The starting design was a 94-residue helical minibinder modelled against an Rrf2 family transcriptional regulator from Burkholderiales.

Target sequence: MRLADYTDYALRVLLYCARCDDRLVTVAEIAEQQGLAKNHVMKIVADLAHAGLLETVRGRSGGVRLMRPAREIRVGDVVRLGETDLRLTECFDERSNACKLSPECRLRGVFARALHAFFGVLDAITLAELAGVATRQTKTPNEPAPA

Starting design: SKRERRRRMYQIYVQRALFEKFKGSEFEEYVFITFDVGKFFLYLLRNAKSVKEVKKELKKYLKKLSKKYGNKIPKKLLKIIAKILIKYFKYFLQ

This is the structural model for those sequences.
């Protein structure tokens, strides 16, 4: 897997919740249906709730659901959450300065264009589209962006 | 908490907004700084109480960011970054 495993599993959890839009789902259910360890799903759900993508409801009848309509969650946003410092090569992480006009700077420009193409695709796709659910235009309050 | 969740989502929204601004422009190769700017914006959301404080912290940060990248970041780009961060900070306060 080229991206972090967290990103893949986070998308699987979110897609499952999107498909089960009208009910709470348990961590145990998600783990079983996705073939993931329950403790791993617990960690992913906690992280996604911290990020404001999932809501957890405590108690015996509790569970997990999307915090926002699936049509407002872009796949690229989930990838950005999981890939907090998405430098495509190690040469961008350490001693290299941005904006050099050396051969290394040309390679940086090529990878910058590749990153733009990558997110260009992912930012155009919503969780609703990927899950195959209807896109509902229910207003959620007071946010000028999809937040 | 719900407040920290909202801060994290606004960090992502700023990163996406900057990403879209850089796409296909003369600033395309600077896309990697959007991650640094996103981390700084999260700091602003946690610590700044007003737009006045944001402008003060932003001035210091942009100088530091420019120095980190060898003072090669165009001033036009620094202005774009500042405008976007102030815009989304105002939205966050609503």

The binder's first helix lay across the target from His50 and Ala51, past Asp77, Arg80 and Leu81, to Phe119, and also met the C-terminal tail. Its second helix rested against the target helix bearing Ala112, Leu115 and His116. All structures and effects on binding described here were computed rather than measured. Each mutant was compared with its parent, the best design up to that point.

The first mutant combined Arg16Phe and Tyr91His. Arg16, in the first helix, formed a salt bridge with target Asp77 and lay against Arg74, Arg80 and Asp123; Tyr91, in the fourth, had no stable contact. According to the structural model, the pair decreased binding, and the parent was kept. The mutant could not be placed reliably. Phenylalanine cannot form the salt bridge, a plausible cause, although neither mutation was tested alone.

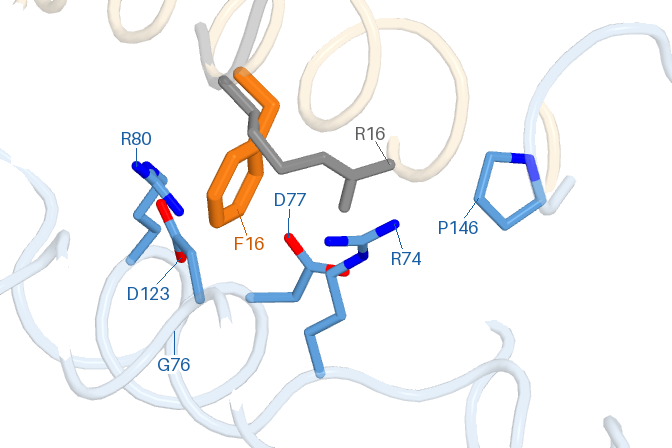
Arg16Phe, overlaid on the parent's pose near target Arg74, Asp77, Arg80 and Asp123, with the old side chain gray, the new one orange and target residues blue. Only one of the repeated predictions is pictured each time, with dashes for its possible hydrogen bonds; some don't hold up in repeat predictions, and the text doesn't count them.

Arg5Met altered a first-helix residue that hydrogen-bonded to the backbone of target Ala49 and touched His50, Ala51 and Gly52. With this mutation, the binder's predicted hold tightened, and the mutant became the parent. Met5 lay against target Asp47, His50 and Ala51, while binder Arg8 gained a hydrogen bond to the backbone of target Leu81. A flexible, uncharged side chain probably suited this partly nonpolar patch better.

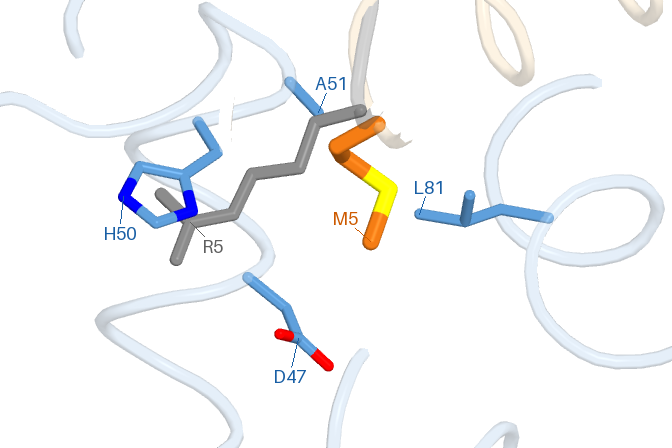
Arg5Met beside target Asp47, His50, Ala51 and Leu81.

Ile12Met changed a residue further along that helix, in contact with target Asp77, Arg80 and Leu81. The complex was predicted to form far less readily, and the mutation was dropped. No reliable pose emerged, leaving only the conjecture that the longer side chain lacked room.

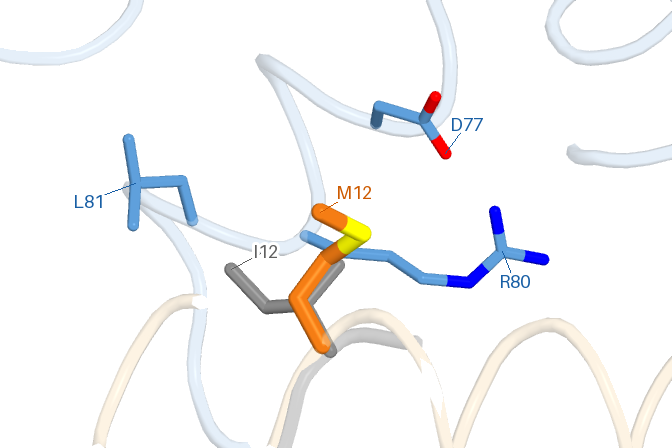
Ile12Met with target Asp77, Arg80 and Leu81.

Ile12Ala replaced the same isoleucine, facing the same target residues. In the model, it greatly increased binding, and it was carried forward. Ala12 touched only target Arg80, but binder Met5 now reached Leu81, and binder Met9 reached Leu53 and Asp77. Together with the methionine result, this suggested that a small residue here let the helix settle and its neighbours engage.

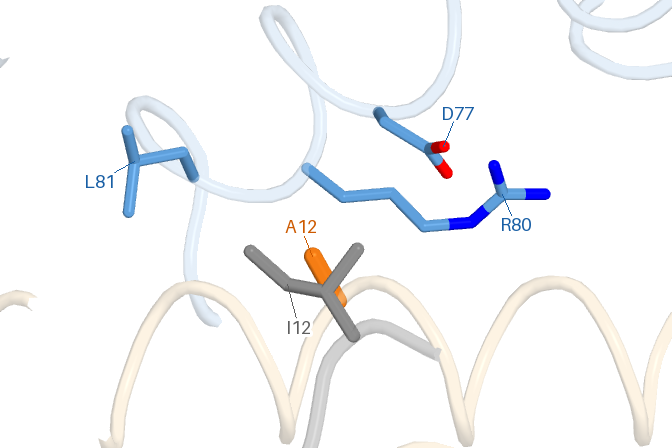
Ile12Ala with target Asp77, Arg80 and Leu81.

Phe22Leu and Asn71Gly were introduced together. Phe22, in the first helix, only grazed target His116, and Asn71, in a loop, made no lasting contact. The modelled hold tightened, and both mutations entered the parent. Neither position gained a partner, but binder Tyr10 met Pro146 of the target's tail, and Tyr13 and Arg16 met Pro144. The benefit may have been indirect and could not be assigned to either mutation.

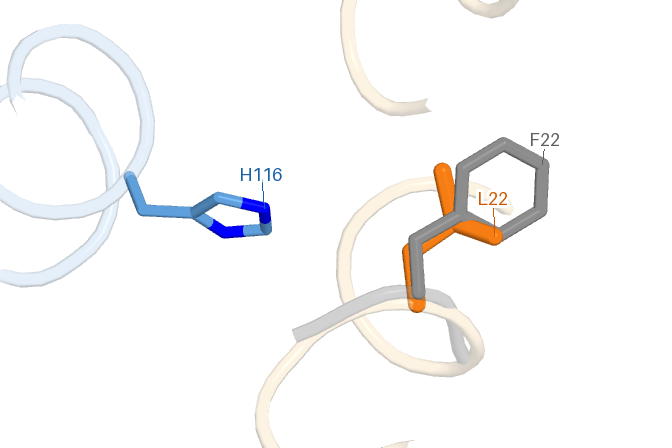
Phe22Leu near target His116.

Phe19Val shortened a first-helix side chain resting on target His116, Phe119 and Gly120. The complex was expected to form less readily, so the parent stood. Val19 merely brushed target Arg80 and His116, and binder Arg16 lost its packing against Arg80 and Pro144. Valine was probably too short to cover the surface that the ring had occupied.

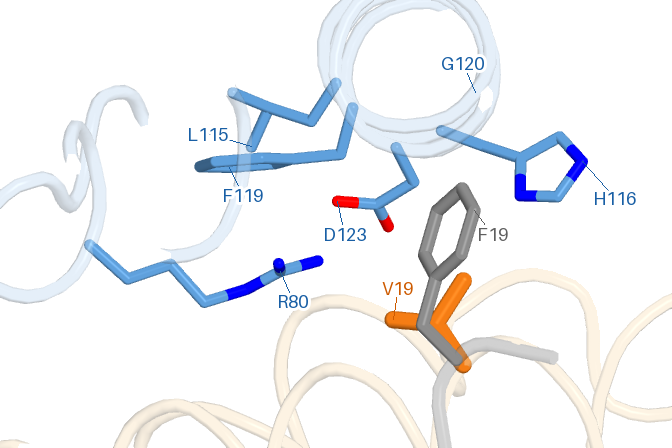
Phe19Val among target Arg80, His116, Phe119 and Gly120.

Met5Arg was next paired with Phe32Leu. Met5 touched target Asp47, His50 and Leu81, while Phe32, in the second helix, sat against Arg87, Phe111, Ala112 and Leu115. According to the model, binding decreased sharply, and both were discarded. Arg5 retained only His50, and Leu32 kept Leu115 but otherwise shifted to target Phe92 and Arg108. Packing had changed at both sites, so either could have been responsible.

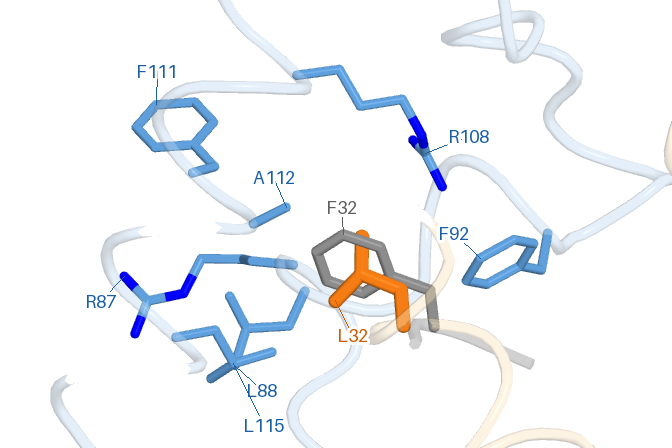
Phe32Leu with target Arg87, Phe92, Arg108, Phe111, Ala112 and Leu115.

Lys68His replaced a third-helix lysine whose positive charge lay close to target Arg87. The predicted hold was essentially unchanged, and the parent was retained. His68 lay against target Glu94 and hydrogen-bonded to its backbone, but binder Asp36 also came near that glutamate. One like-charge pairing may simply have been traded for another.

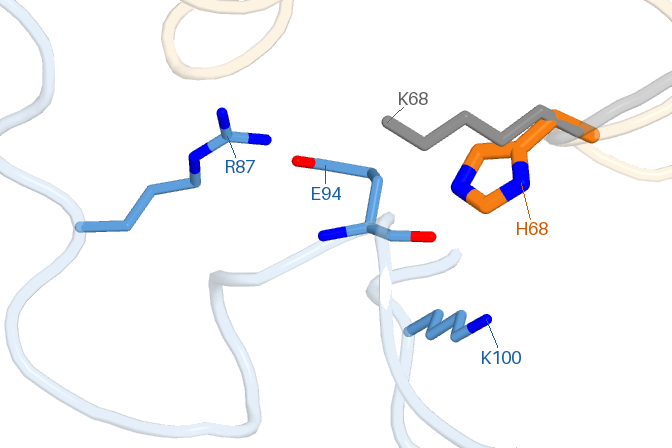
Lys68His near target Arg87 and Glu94.

Another mutant carried Phe32Gln and Tyr88Met. Phe32 occupied the largely nonpolar patch around target Phe111 and Leu115; Tyr88, in the fourth helix, lay on target Pro144 and Pro146 and hydrogen-bonded to the Pro144 backbone. The complex was predicted to form less readily, and neither mutation was kept. Gln32 hydrogen-bonded to the backbone of target Leu88 and Thr89 but left Phe111 and Ala112, and Met88 found no regular partner. New polar contacts, including salt bridges elsewhere, apparently did not repay the loss of both rings.

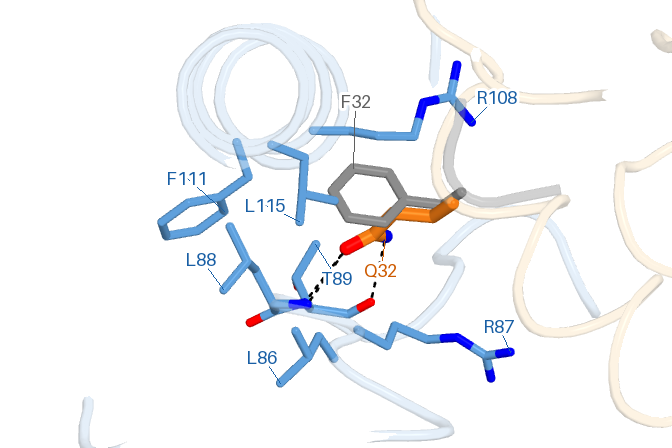
Phe32Gln with target Arg87, Leu88, Thr89, Phe111 and Leu115.

Phe32Ile changed only the ring that faced target Arg87, Phe111, Ala112 and Leu115. In the model, it greatly decreased binding and was set aside. Ile32 touched target Thr89, Phe92 and Leu115. The target's Asp85–Arg87 loop also lost contacts with binder Phe35 and its salt bridge with binder Asp36. Hydrophobicity alone seemed insufficient, and the flat ring may have helped to seat the second helix.

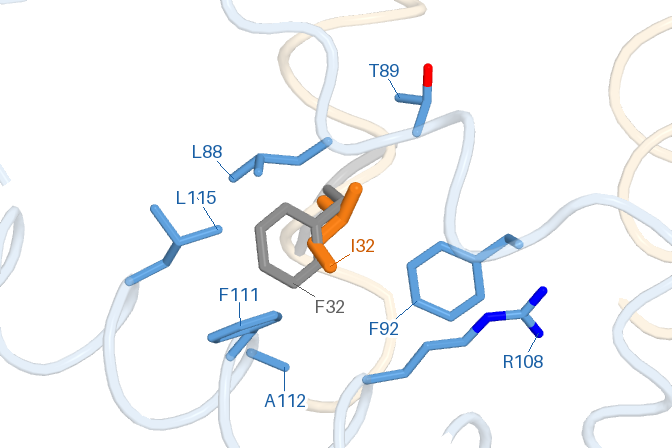
Phe32Ile with target Thr89, Phe92, Phe111, Ala112 and Leu115.

Phe19Trp was combined with Asp36Gly. Phe19 covered target His116, Phe119 and Gly120, and Asp36, in the second helix, paired with target Arg87. The computed hold loosened greatly, leaving the parent in place. Trp19 lay on target Leu115 and Phe119 instead, and Gly36 had no stable contact. The larger ring may have fitted poorly, but glycine both removed a salt bridge and tends to destabilise helices, so the cause remained open.

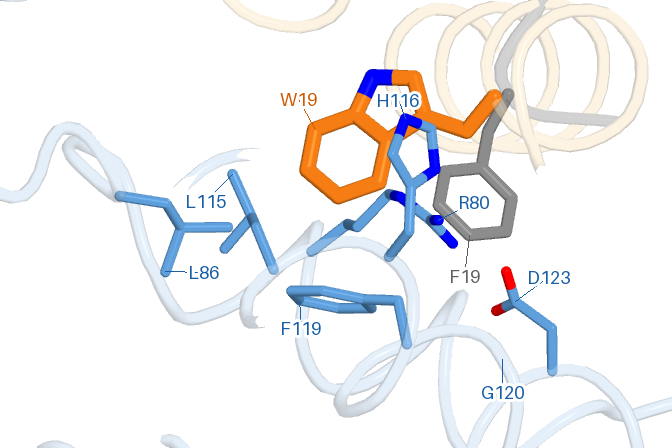
Phe19Trp with target Leu115, His116, Phe119 and Gly120.

Arg16Asp and Phe35Leu were made together. Arg16 paired with target Asp77, hydrogen-bonded to the Asn142 backbone and touched Arg74, Arg80, Asp123 and Pro144. Phe35, in the second helix, lay against target Asp85, Leu86, Arg87 and Leu115. The complex was expected to form far less readily, and the pair was rejected. No dependable pose was obtained. Aspartate would have put a negative charge beside target Asp77 and Asp123, though the smaller side chain at position 35 may also have contributed.

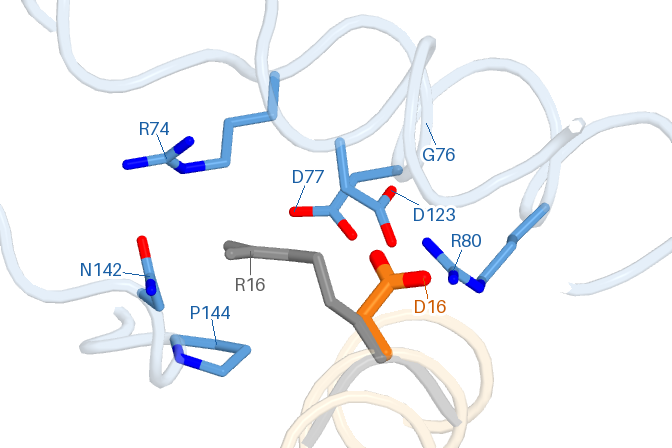
Arg16Asp, overlaid on the parent's pose near target Arg74, Asp77, Arg80 and Asp123.

Ser1His accompanied Val31Gln. The N-terminal Ser1 scarcely reached target His50, whereas Val31, in the second helix, nestled against Ala112, Leu115 and His116. According to the model, binding decreased substantially, and the parent was kept. His1 hydrogen-bonded to target Asp47 and Gln31 to His116, but Gln31 left Ala112 and Leu115, and binder Phe32 left Arg87 and Phe111. Disturbed nonpolar packing around position 31 was the likelier cause, though it was not isolated.

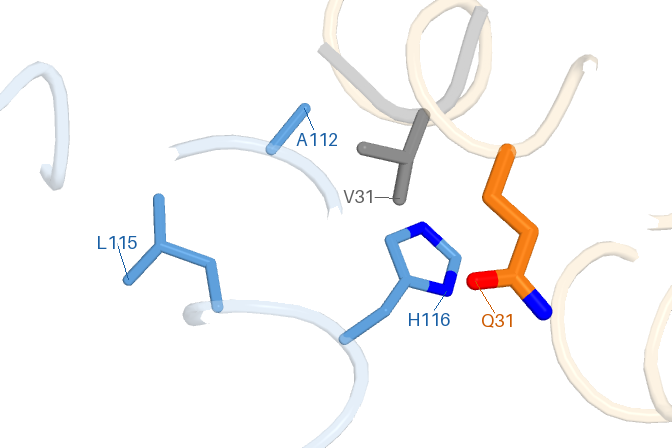
Val31Gln with target Ala112, Leu115 and His116.

Glu28Asp shortened a loop residue that lay against target His116 and hydrogen-bonded to it through its own backbone. The predicted hold loosened greatly, and the mutation was not retained. Asp28 still hydrogen-bonded to His116 but no longer packed there, and binder Phe32 and Phe35 lost contacts with the target's Asp85–Arg87 loop. Since the charge was conserved, glutamate's extra length probably helped to position the adjoining helix.

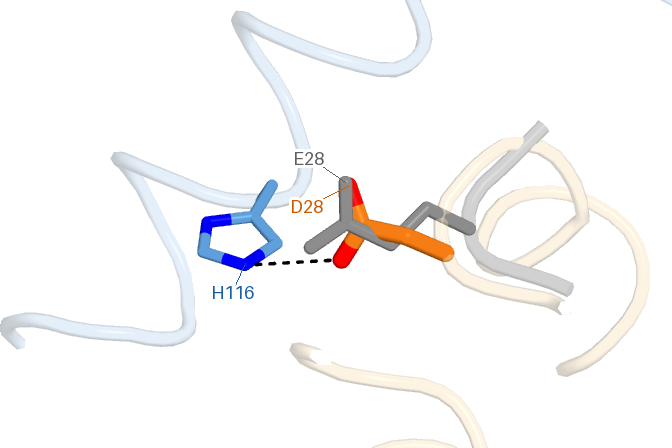
Glu28Asp beside target His116.

Met5Arg was then made alone, replacing the methionine that spanned target Asp47, His50 and Leu81. The modelled complex formed far less readily, so methionine stayed. Arg5 made a salt bridge with Asp47 and touched His50 and Ala51, but missed Leu81, while binder Ala17 and Tyr88 lost contacts with target Pro144. Nonpolar packing appeared to be worth more here than an ion pair. This reversion could by itself have accounted for the earlier decline with Phe32Leu.

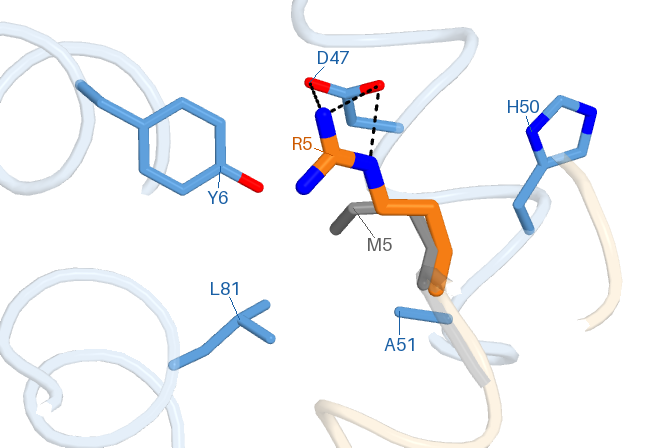
Met5Arg with target Asp47, His50, Ala51 and Leu81.

Lys2Glu reversed the charge of a residue at the start of the first helix that touched target His50. In the model, binding was about the same, and the parent was retained. Glu2 made the same contact, suggesting that charge mattered little at this edge of the interface.

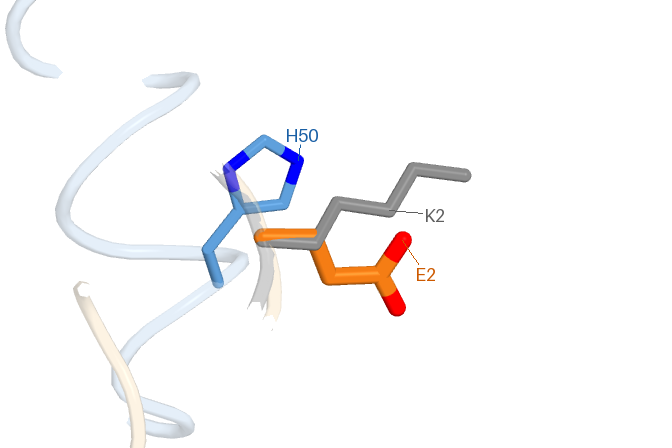
Lys2Glu beside target His50.

Phe19His and Phe32Tyr put more polar rings in place of the phenylalanines on target His116, Phe119 and Gly120 and on Arg87, Phe111, Ala112 and Leu115, respectively. The predicted hold loosened, and neither was adopted. His19 hydrogen-bonded to His116 and kept Phe119, but Tyr32 moved to target Phe92 and Arg108, and the first helix lost contact with target Pro144. Aromatic character alone seemed inadequate, although the two effects could not be separated.

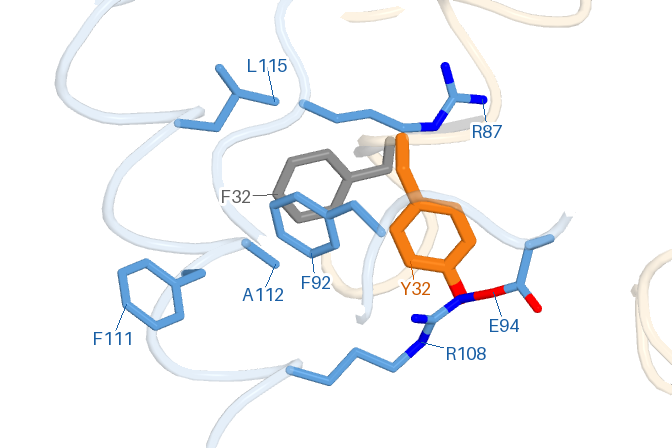
Phe32Tyr with target Phe92, Arg108, Phe111, Ala112 and Leu115.

The best design overall carried Arg5Met, Ile12Ala, Phe22Leu and Asn71Gly. It was predicted to bind far better than the starting design, with a confidently modelled interface.

Final design: SKREMRRRMYQAYVQRALFEKLKGSEFEEYVFITFDVGKFFLYLLRNAKSVKEVKKELKKYLKKLSKKYGGKIPKKLLKIIAKILIKYFKYFLQ

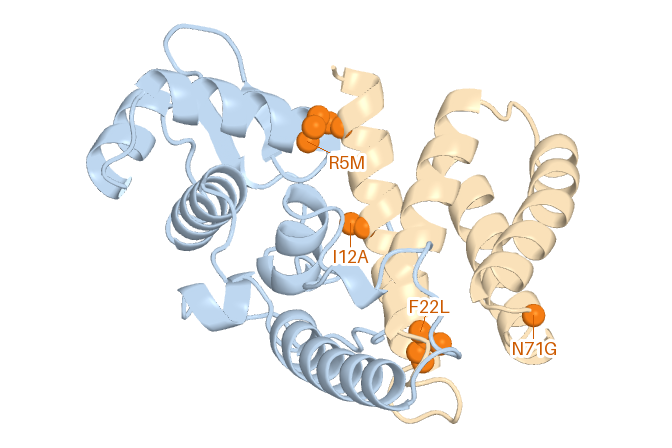
The whole final complex, with the target pale blue, the binder pale orange and side chains that differ from the start as orange spheres.

Against this target, the predictions favoured close fit over additional polar bonds. In the binder's first helix, they preferred methionine at position 5 against target His50 and Leu81, a small alanine at 12 facing Arg80, and phenylalanine at 19 over Phe119. Around the second helix, they preferred the full length of Glu28 at target His116 and the ring of Phe32 against Phe111, Ala112 and Leu115. Paired mutations gave weaker support for keeping binder Arg16 at target Asp77, nonpolar Val31 at Leu115, Phe35 and Asp36 at the Arg87 loop, and Tyr88 on the tail prolines. Binder positions 2 and 68 tolerated the substitutions tried. The changes to avoid were arginine at 5, bulk at 12, shorter side chains at 19 and 28, and isoleucine at 32, and new hydrogen bonds or salt bridges did not make up for lost packing in the predicted complexes.